# Side-chain substitutions in a minibinder against PTS sugar transporter subunit IIA

The site on this bacterial protein, PTS sugar transporter subunit IIA, mixes methionine, leucine, valine and alanine with a histidine and charged residues. A binder must cover the nonpolar surface without stripping polar groups of water and leaving them unpaired.

Target sequence: MRLSEMLKEDNVLIGFKGTQKKDIINELIELADKSGRIRDKEEALRAVMAREEMMSTGLEHGIAIPHAKTDSVSEIVMALGISKQGIDFESVDGEPSKIFFLLLAPETAATANVKLLAQIARVTSSAEFRSRIVSADSPAEVIDIISNAE

Starting binder, 87 residues: QDKFLLFLLNEVFYNFAQEYKDDLDDGDIETIKYVFRIFNDPDITEEQAKAALKEIIEETENEKLKKVLKKFEEMYDNLDDFEKWLQ

Predicted structure:
């Protein structure tokens, strides 16, 4: 499944209002719900925060992949947020996070969820990709960059 | 050593542990978090992390927690097979 097919322009945000982890995750959930596919946003927030509590999903090189399995969705739902200045997301390398992939999957999609996380990790491992995404000026440009990288 | 591969392994392990959530108390959850930390700590060698995990498994009295930790050990010992599965 292609990442660019799972993201619409309405599910891409350049610039967050909040600065705290929970606020960032909530903004990502609101962004994802513009598709209308999240039945219970409060439960989705709880599920992502619970997963974060086990171990941060802030990875190296400014990548964060906040995610959860939740029956608040019937299919995989994705959103992408970008912070040009970076946000303290408790990343494993201690650096600010700039590119945030939110991923919500139904409980029945555990295998598909892990493989999609793997695809995100592979695409975001490229320094060129990360630089282009952070420098993007519109959601449409972000989706184009993703489409060309996968 | 491969941070993305370890991240994905931790995700599968977390999913497996959730199957036993009703059998794990707060102390058991802290043990799981500790295992995550030692395998992700750049100052801890793979040999040291695996030795610590074996000791934790041996000392664990909660049979459900022990089963969860043994699953992590098995998956880690077969990391190349896991990487192929992700492809």
């Amino acid at each position: 499944m292609r990442l660019s097919e799972m993201l619409k322009e309405d599910n891409v945000l350049i610039g967050f209002k909040g600065t705290q982890k929970k606020d960032i995750i909530n903004e990502l959930i609101e962004l994802a719900d513009k598709s209308g596919r999240i039945r219970d946003k409060e439960e989705a927030l709880r599920a992502v925060m619970a997963r974060e509590e086990m171990m941060s999903t802030g990875l190296e090189h400014g990548i964060a992949i906040p995610h959860a399995k939740t029956d608040s969705v019937s299919e995989i739902v994705m959103a992408l947020g970008i912070s040009k200045q970076g946000i303290d997301f408790e990343s494993v390398d201690g650096e600010p996070s700039k590119i945030f992939f939110l991923l919500l999957a139904p409980e029945t999609a555990a295998t598909a969820n892990v493989k999609l996380l793997a695809q995100i990790a592979r695409v975001t491992s490229s320094a060129e990709f990360r630089s282009r995404i952070v420098s993007a000026d519109s959601p449409a440009e972000v989706i184009d960059i993703i489409s060309n990288a996968e | 050593q491969d941070k993305f591969l370890l991240f994905l392994l931790n995700e599968v392990f977390y999913n497996f542990a959730q199957e036993y959530k009703d059998d794990l108390d707060d102390g058991d959850i802290e043990t799981i978090k500790y295992v995550f930390r030692i395998f992700n700590d750049p100052d801890i060698t793979e040999e040291q992390a695996k030795a610590a995990l074996k000791e934790i498994i041996e000392e664990t009295e909660n049979e459900k927690l022990k089963k969860v930790l043994k699953k992590f050990e098995e998956m880690y010992d077969n990391l190349d097979d896991f990487e192929k599965w992700l492809q």

All structures and effects on binding here are judgments from computation, and none is measured. The binder meets the target through helices 1, 2 and 5. Each candidate makes substitutions in the working design, the best binder so far.

(1) Y14I/K33R alters helices 1 and 2, where Y14 lies against target R51 and M54, and K33 against target E53 and M54. The predicted effect is neutral, and the starting design stays. I14 keeps only R51, while R33 retains M54 and hydrogen-bonds to the E53 backbone. This bond and a new one from binder Q18 to target K69 may offset the missing ring.

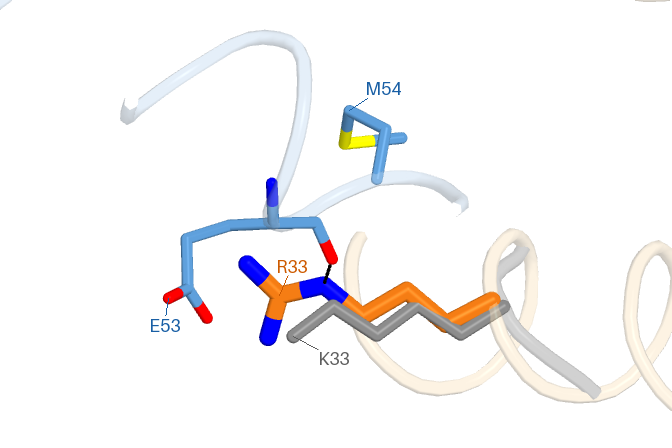
K33R beside target E53 and M54, with the old side chain gray, the new one orange and target residues blue. These views use one predicted model apiece and draw its polar contacts as dashes; the description keeps to bonds found in a majority of the models.

(2) K3P replaces a lysine that touches target E60 from the start of helix 1. Predicted binding is about the same, so the lysine remains. Proline also touches E60, and is probably tolerated because a helix's first turn does not need its backbone amides for helical hydrogen bonds.

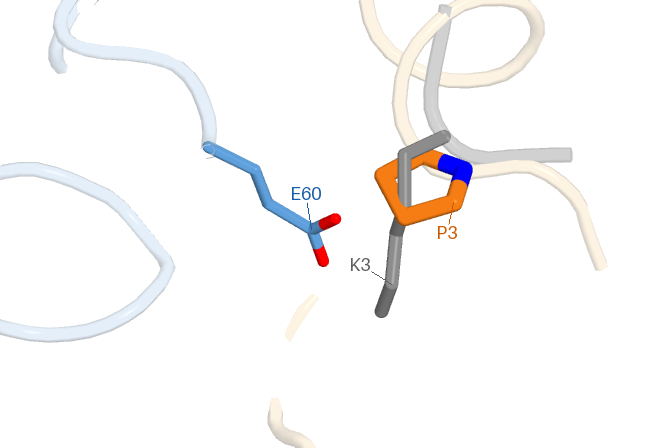
K3P beside target E60.

(3) E11Q/K33P changes a helix 1 glutamate that forms a salt bridge with target R51, hydrogen-bonds to H67 and touches L117, along with the lysine facing target E53 and M54. The result is a predicted loss. Q11 hydrogen-bonds to R51 and H67, and P33 keeps M54, but binder I32 and F36 lose target M54 and M55, respectively. Proline may distort helix 2, although the lost salt bridge could also matter.

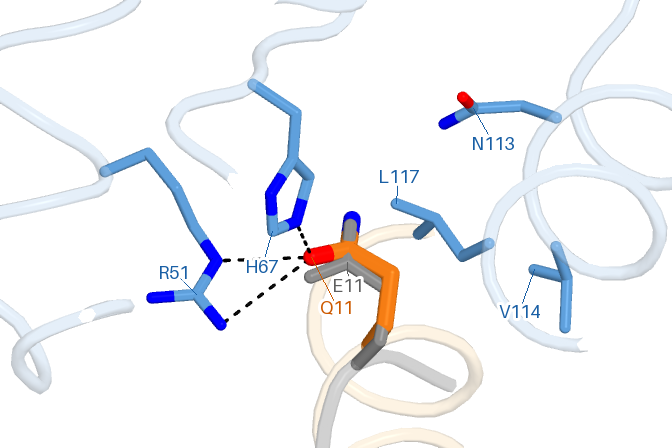
E11Q with target R51, H67 and L117.

(4) In E11T/N15D/R37K, the same glutamate changes together with N15, which hydrogen-bonds to target K69 from helix 1, and R37, a helix 2 residue without a stable contact. The predicted effect is positive, and all three enter the working design. T11 keeps the H67 bond and L117 contact without the R51 salt bridge, while D15 rests against K69. Opposite charges may favor that pairing, but no substitution is isolated.

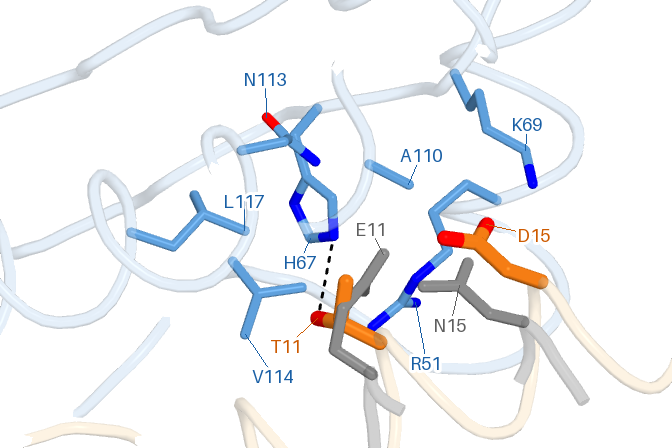
E11T/N15D with target R51, H67, K69 and L117.

(5) T11D/Y14E/K33N replaces the threonine at target H67 and L117, the tyrosine at R51 and M54, and the lysine at M54. A large predicted loss follows. D11 bonds to H67 and forms a salt bridge with R51 but leaves L117; E14 touches only M54, which binder N33 and I32 no longer hold. The new ion pair apparently cannot repay the reduced nonpolar packing.

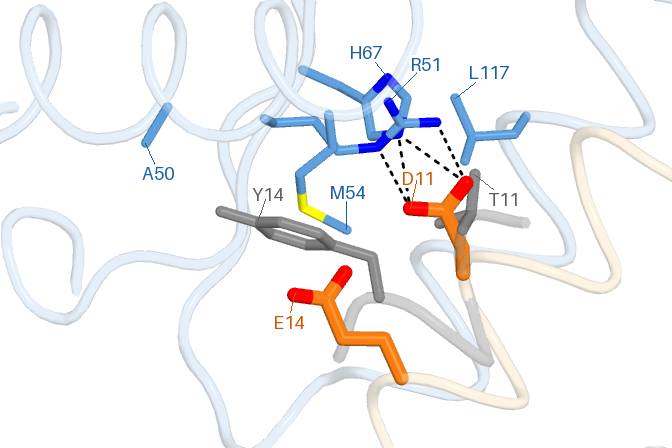
T11D/Y14E with target R51, M54, H67 and L117.

(6) F4L/I29V shrinks F4, which meets target L59 and A121 from helix 1, and I29, which grazes target M54 from helix 2. The prediction is essentially unchanged, and neither is adopted. L4 keeps only A121 and V29 still grazes M54, suggesting that the ring's reach to L59 is dispensable.

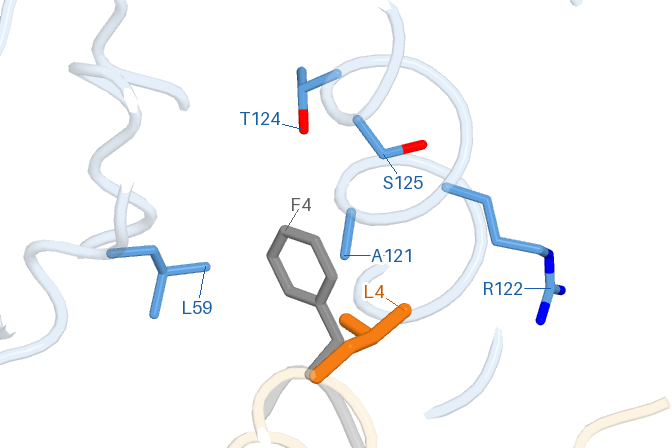
F4L with target L59, A121 and S125.

(7) D15L/I32Y exchanges the aspartate beside target K69 and a helix 2 isoleucine lying on target M54. The predicted effect is strongly negative. The binder cannot be placed reliably on the target, so no contacts explain the result. Removing the charge near K69 and crowding M54 are both possible causes.

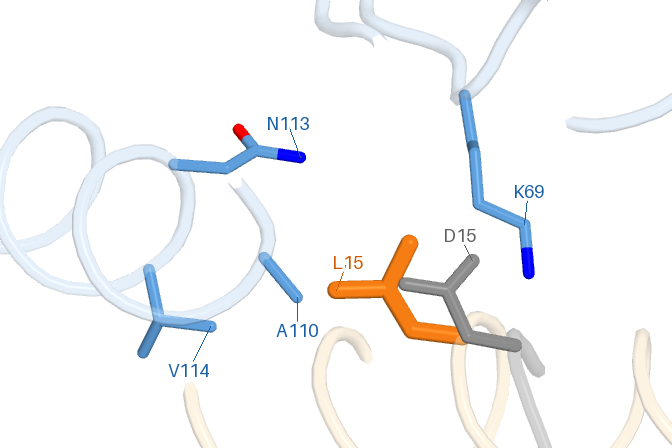
D15L with target K69, A110, N113 and V114.

(8) F36Y/F82A involves F36, which covers target M54 and M55 from helix 2, and F82, which brushes target V114 from helix 5. This candidate gives a predicted loss. Y36 keeps both methionines, A82 has no stable contact, and binder L86 gains V114. However, binder I32 loses M54, and binder W85 loses target T111 and V114. Removing the F82 ring may unsettle helix 5, though the added hydroxyl could contribute.

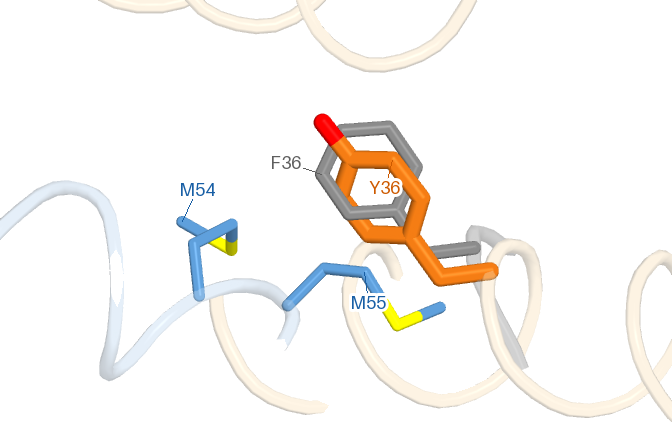
F36Y beside target M54 and M55.

(9) F4V/E74D replaces the phenylalanine at target L59 and A121 and a helix 4 glutamate with no lasting target contact. There is a predicted gain, and both are carried forward. V4 touches only A121, D74 stays off the target, and binder W85 loses target K115. These contacts do not explain the gain.

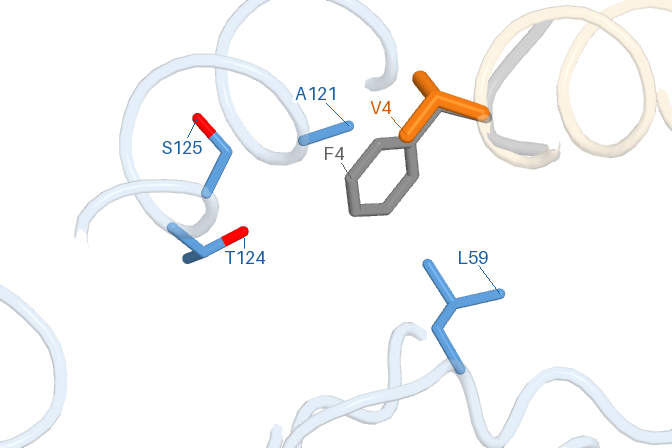
F4V with target L59, A121, T124 and S125.

(10) K3M/L8Q changes two helix 1 residues, K3 at target E60 and L8 at target L117 and A118. The predicted loss is large. M3 keeps E60, while Q8 touches target V114 and A118. Binder F7 picks up L117, but binder T11 loses its bond to target H67. Since position 3 has already tolerated proline, the likelier cause is a polar amide on a nonpolar patch.

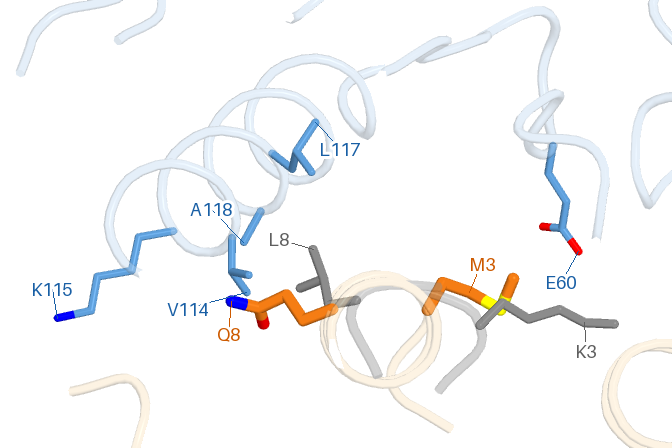
K3M/L8Q with target E60, V114, L117 and A118.

(11) N10I replaces a helix 1 asparagine in marginal contact with target R51 and M55. The predicted effect is positive, and I10 joins the working design. Its own contacts remain marginal, but binder I29 settles onto target M54 and binder K33 forms a salt bridge with target E53. The benefit may be indirect, as isoleucine suits a helix better than asparagine and could help seat helix 2.

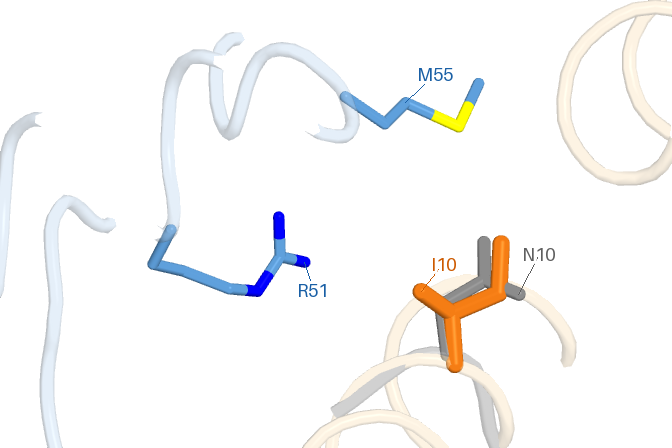
N10I beside target R51 and M55.

(12) Q1M/D15M/F36D alters the terminal Q1, which skims target E60; D15, now salt-bridged to target K69; and F36, on target M54 and M55. The outcome is a large predicted loss. M1 makes no stable contact, M15 turns to target A110 and V114, and D36 keeps only M55. Binder T11 loses target H67 and L117, and binder I29 loses M54. Both the broken ion pair and a carboxylate against methionine are plausible costs.

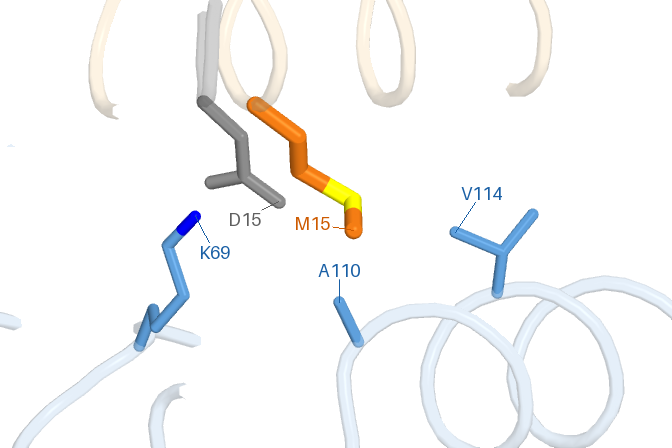
D15M with target K69, A110 and V114.

(13) K3P/F13V removes a lysine that now forms a salt bridge with target E60, and a helix 1 phenylalanine with no persistent target contact. A predicted gain brings both into the working design. P3 only grazes E60 and binder I10 gains target M55, while binder D15 loses its salt bridge and binder K33 its packing against target E53. K3P alone was neutral, which hints at repacking around V13, but that comparison comes from a different background.

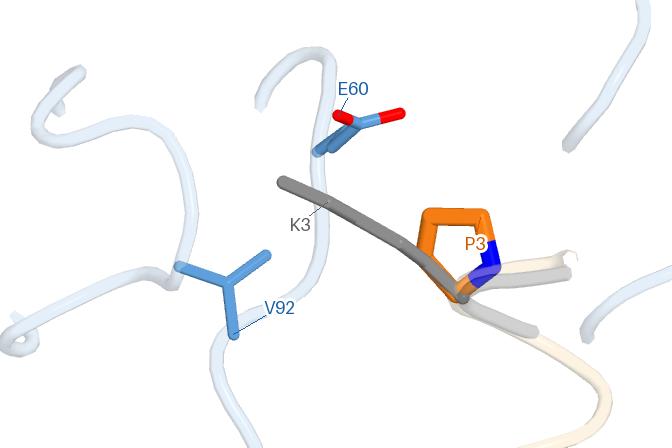
K3P with target E60 and V92.

(14) D43K reverses the charge of a loop residue with no stable target contact. The predicted effect is neutral, and the aspartate stays. K43 also finds no partner, which probably explains the indifference to charge.

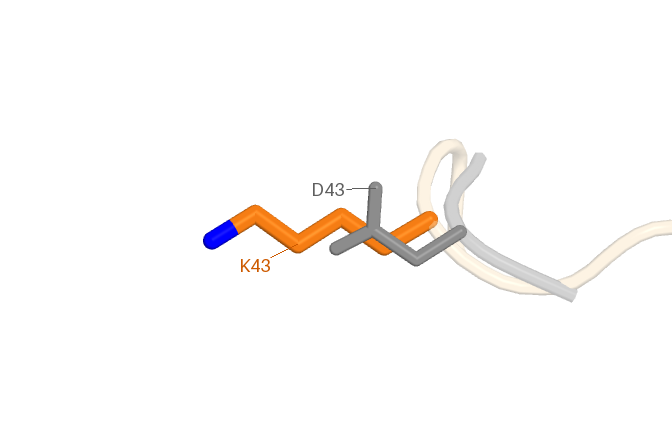
D43K, with no target residue near enough to draw.

(15) F7W/D15Y enlarges F7, which sits among target T57, L59, I65 and H67, and D15, beside target K69. Predicted binding holds about level, and neither is kept. W7 adds target M55, L117 and a bond to the S56 backbone. Y15 adds target A68, N113 and V114, bonding to N113 and, through its backbone, K69. Binder T11 and Q18 gain contacts too, while binder V4 loses target A121. The broader interface may merely balance the lost charge and packing.

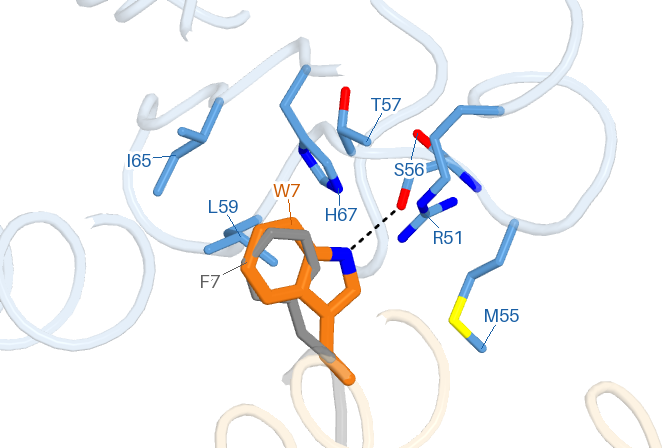
F7W with target M55, S56, T57, L59, I65 and H67.

(16) Q1M/Y20L/E61K changes the N terminus, helix 1 and a loop, at positions that do not steadily touch the target. Neither gain nor loss is predicted, and the working design stands. The new residues also stay off the target. Binder T11 and D15 gain hydrogen bonds to target R51 and K69, respectively, apparently to little effect.

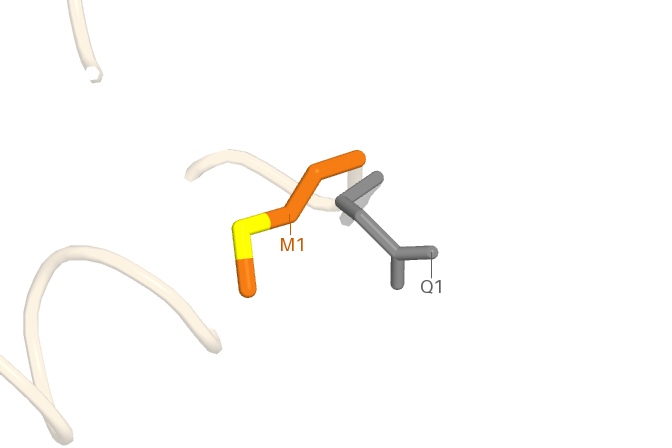
Q1M, with no target residue near enough to draw.

(17) D15W/K33A/F36Y replaces the aspartate at target K69 and two residues on target M54, of which K33 also bonds to the target E53 backbone. The predicted effect is strongly negative. W15 spreads across target K69, A105, P106, E107, A110 and N113, and Y36 touches M54 and M55, but A33 scarcely reaches M54 and binder I10 loses M55. Because position 15 has tolerated tyrosine, the helix 2 substitutions are reasonable suspects, though tryptophan's bulk is not excluded.

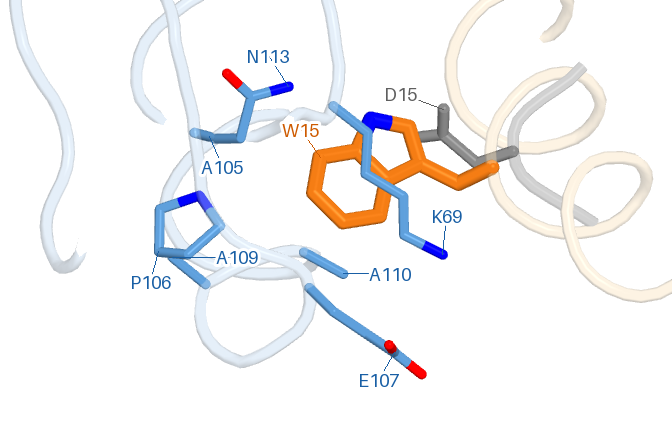
D15W with target K69, P106, E107, A110 and N113.

The best design overall is candidate 13, which carries K3P/F4V/N10I/E11T/F13V/N15D/R37K/E74D. It shows a large predicted gain over the start and a confidently modelled interface.

Final sequence: QDPVLLFLLITVVYDFAQEYKDDLDDGDIETIKYVFKIFNDPDITEEQAKAALKEIIEETENEKLKKVLKKFEDMYDNLDDFEKWLQ

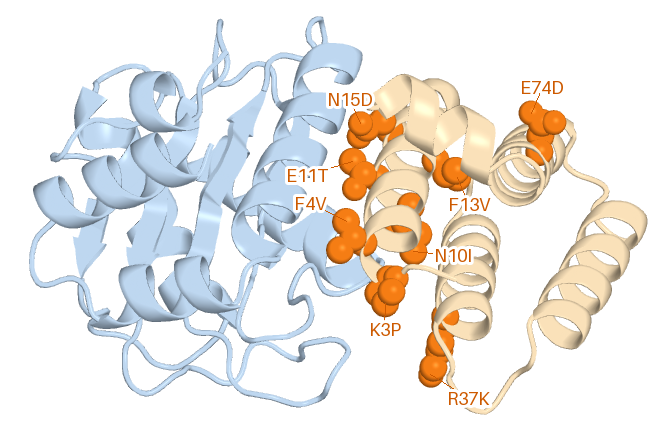
The final complex, with the target pale blue, the binder pale orange and side chains that differ from the start as orange spheres.

The predictions favor a largely nonpolar face on binder helix 1, with an aromatic residue at position 7 against target T57, L59, I65 and H67, leucine at 8 against L117 and A118, and isoleucine at 10 beside M55. Valine suffices at position 4 by target A121, and binder V12 meets target V114. Short polar residues complete this face, with threonine at 11 bonding to target H67 and aspartate at 15 beside K69, although their separate contributions are unresolved.

On helix 2, the favored arrangement surrounds target M54 with binder I29, I32, F36 and a long basic side chain at 33 that can reach the target E53 backbone. Binder Y14 assists from helix 1, while W85 and L86 on helix 5 cover target T111, K115 and A118.

The predictions disfavor candidates with a polar residue at binder position 8, proline or a short side chain at 33, tyrosine or aspartate at 36, or leucine, methionine or tryptophan at 15, though each appears only alongside other substitutions. Extra contacts and salt bridges do not reliably bring a predicted gain, and the favored designs keep target M54 and L117 covered while preserving the hydrogen bond to H67.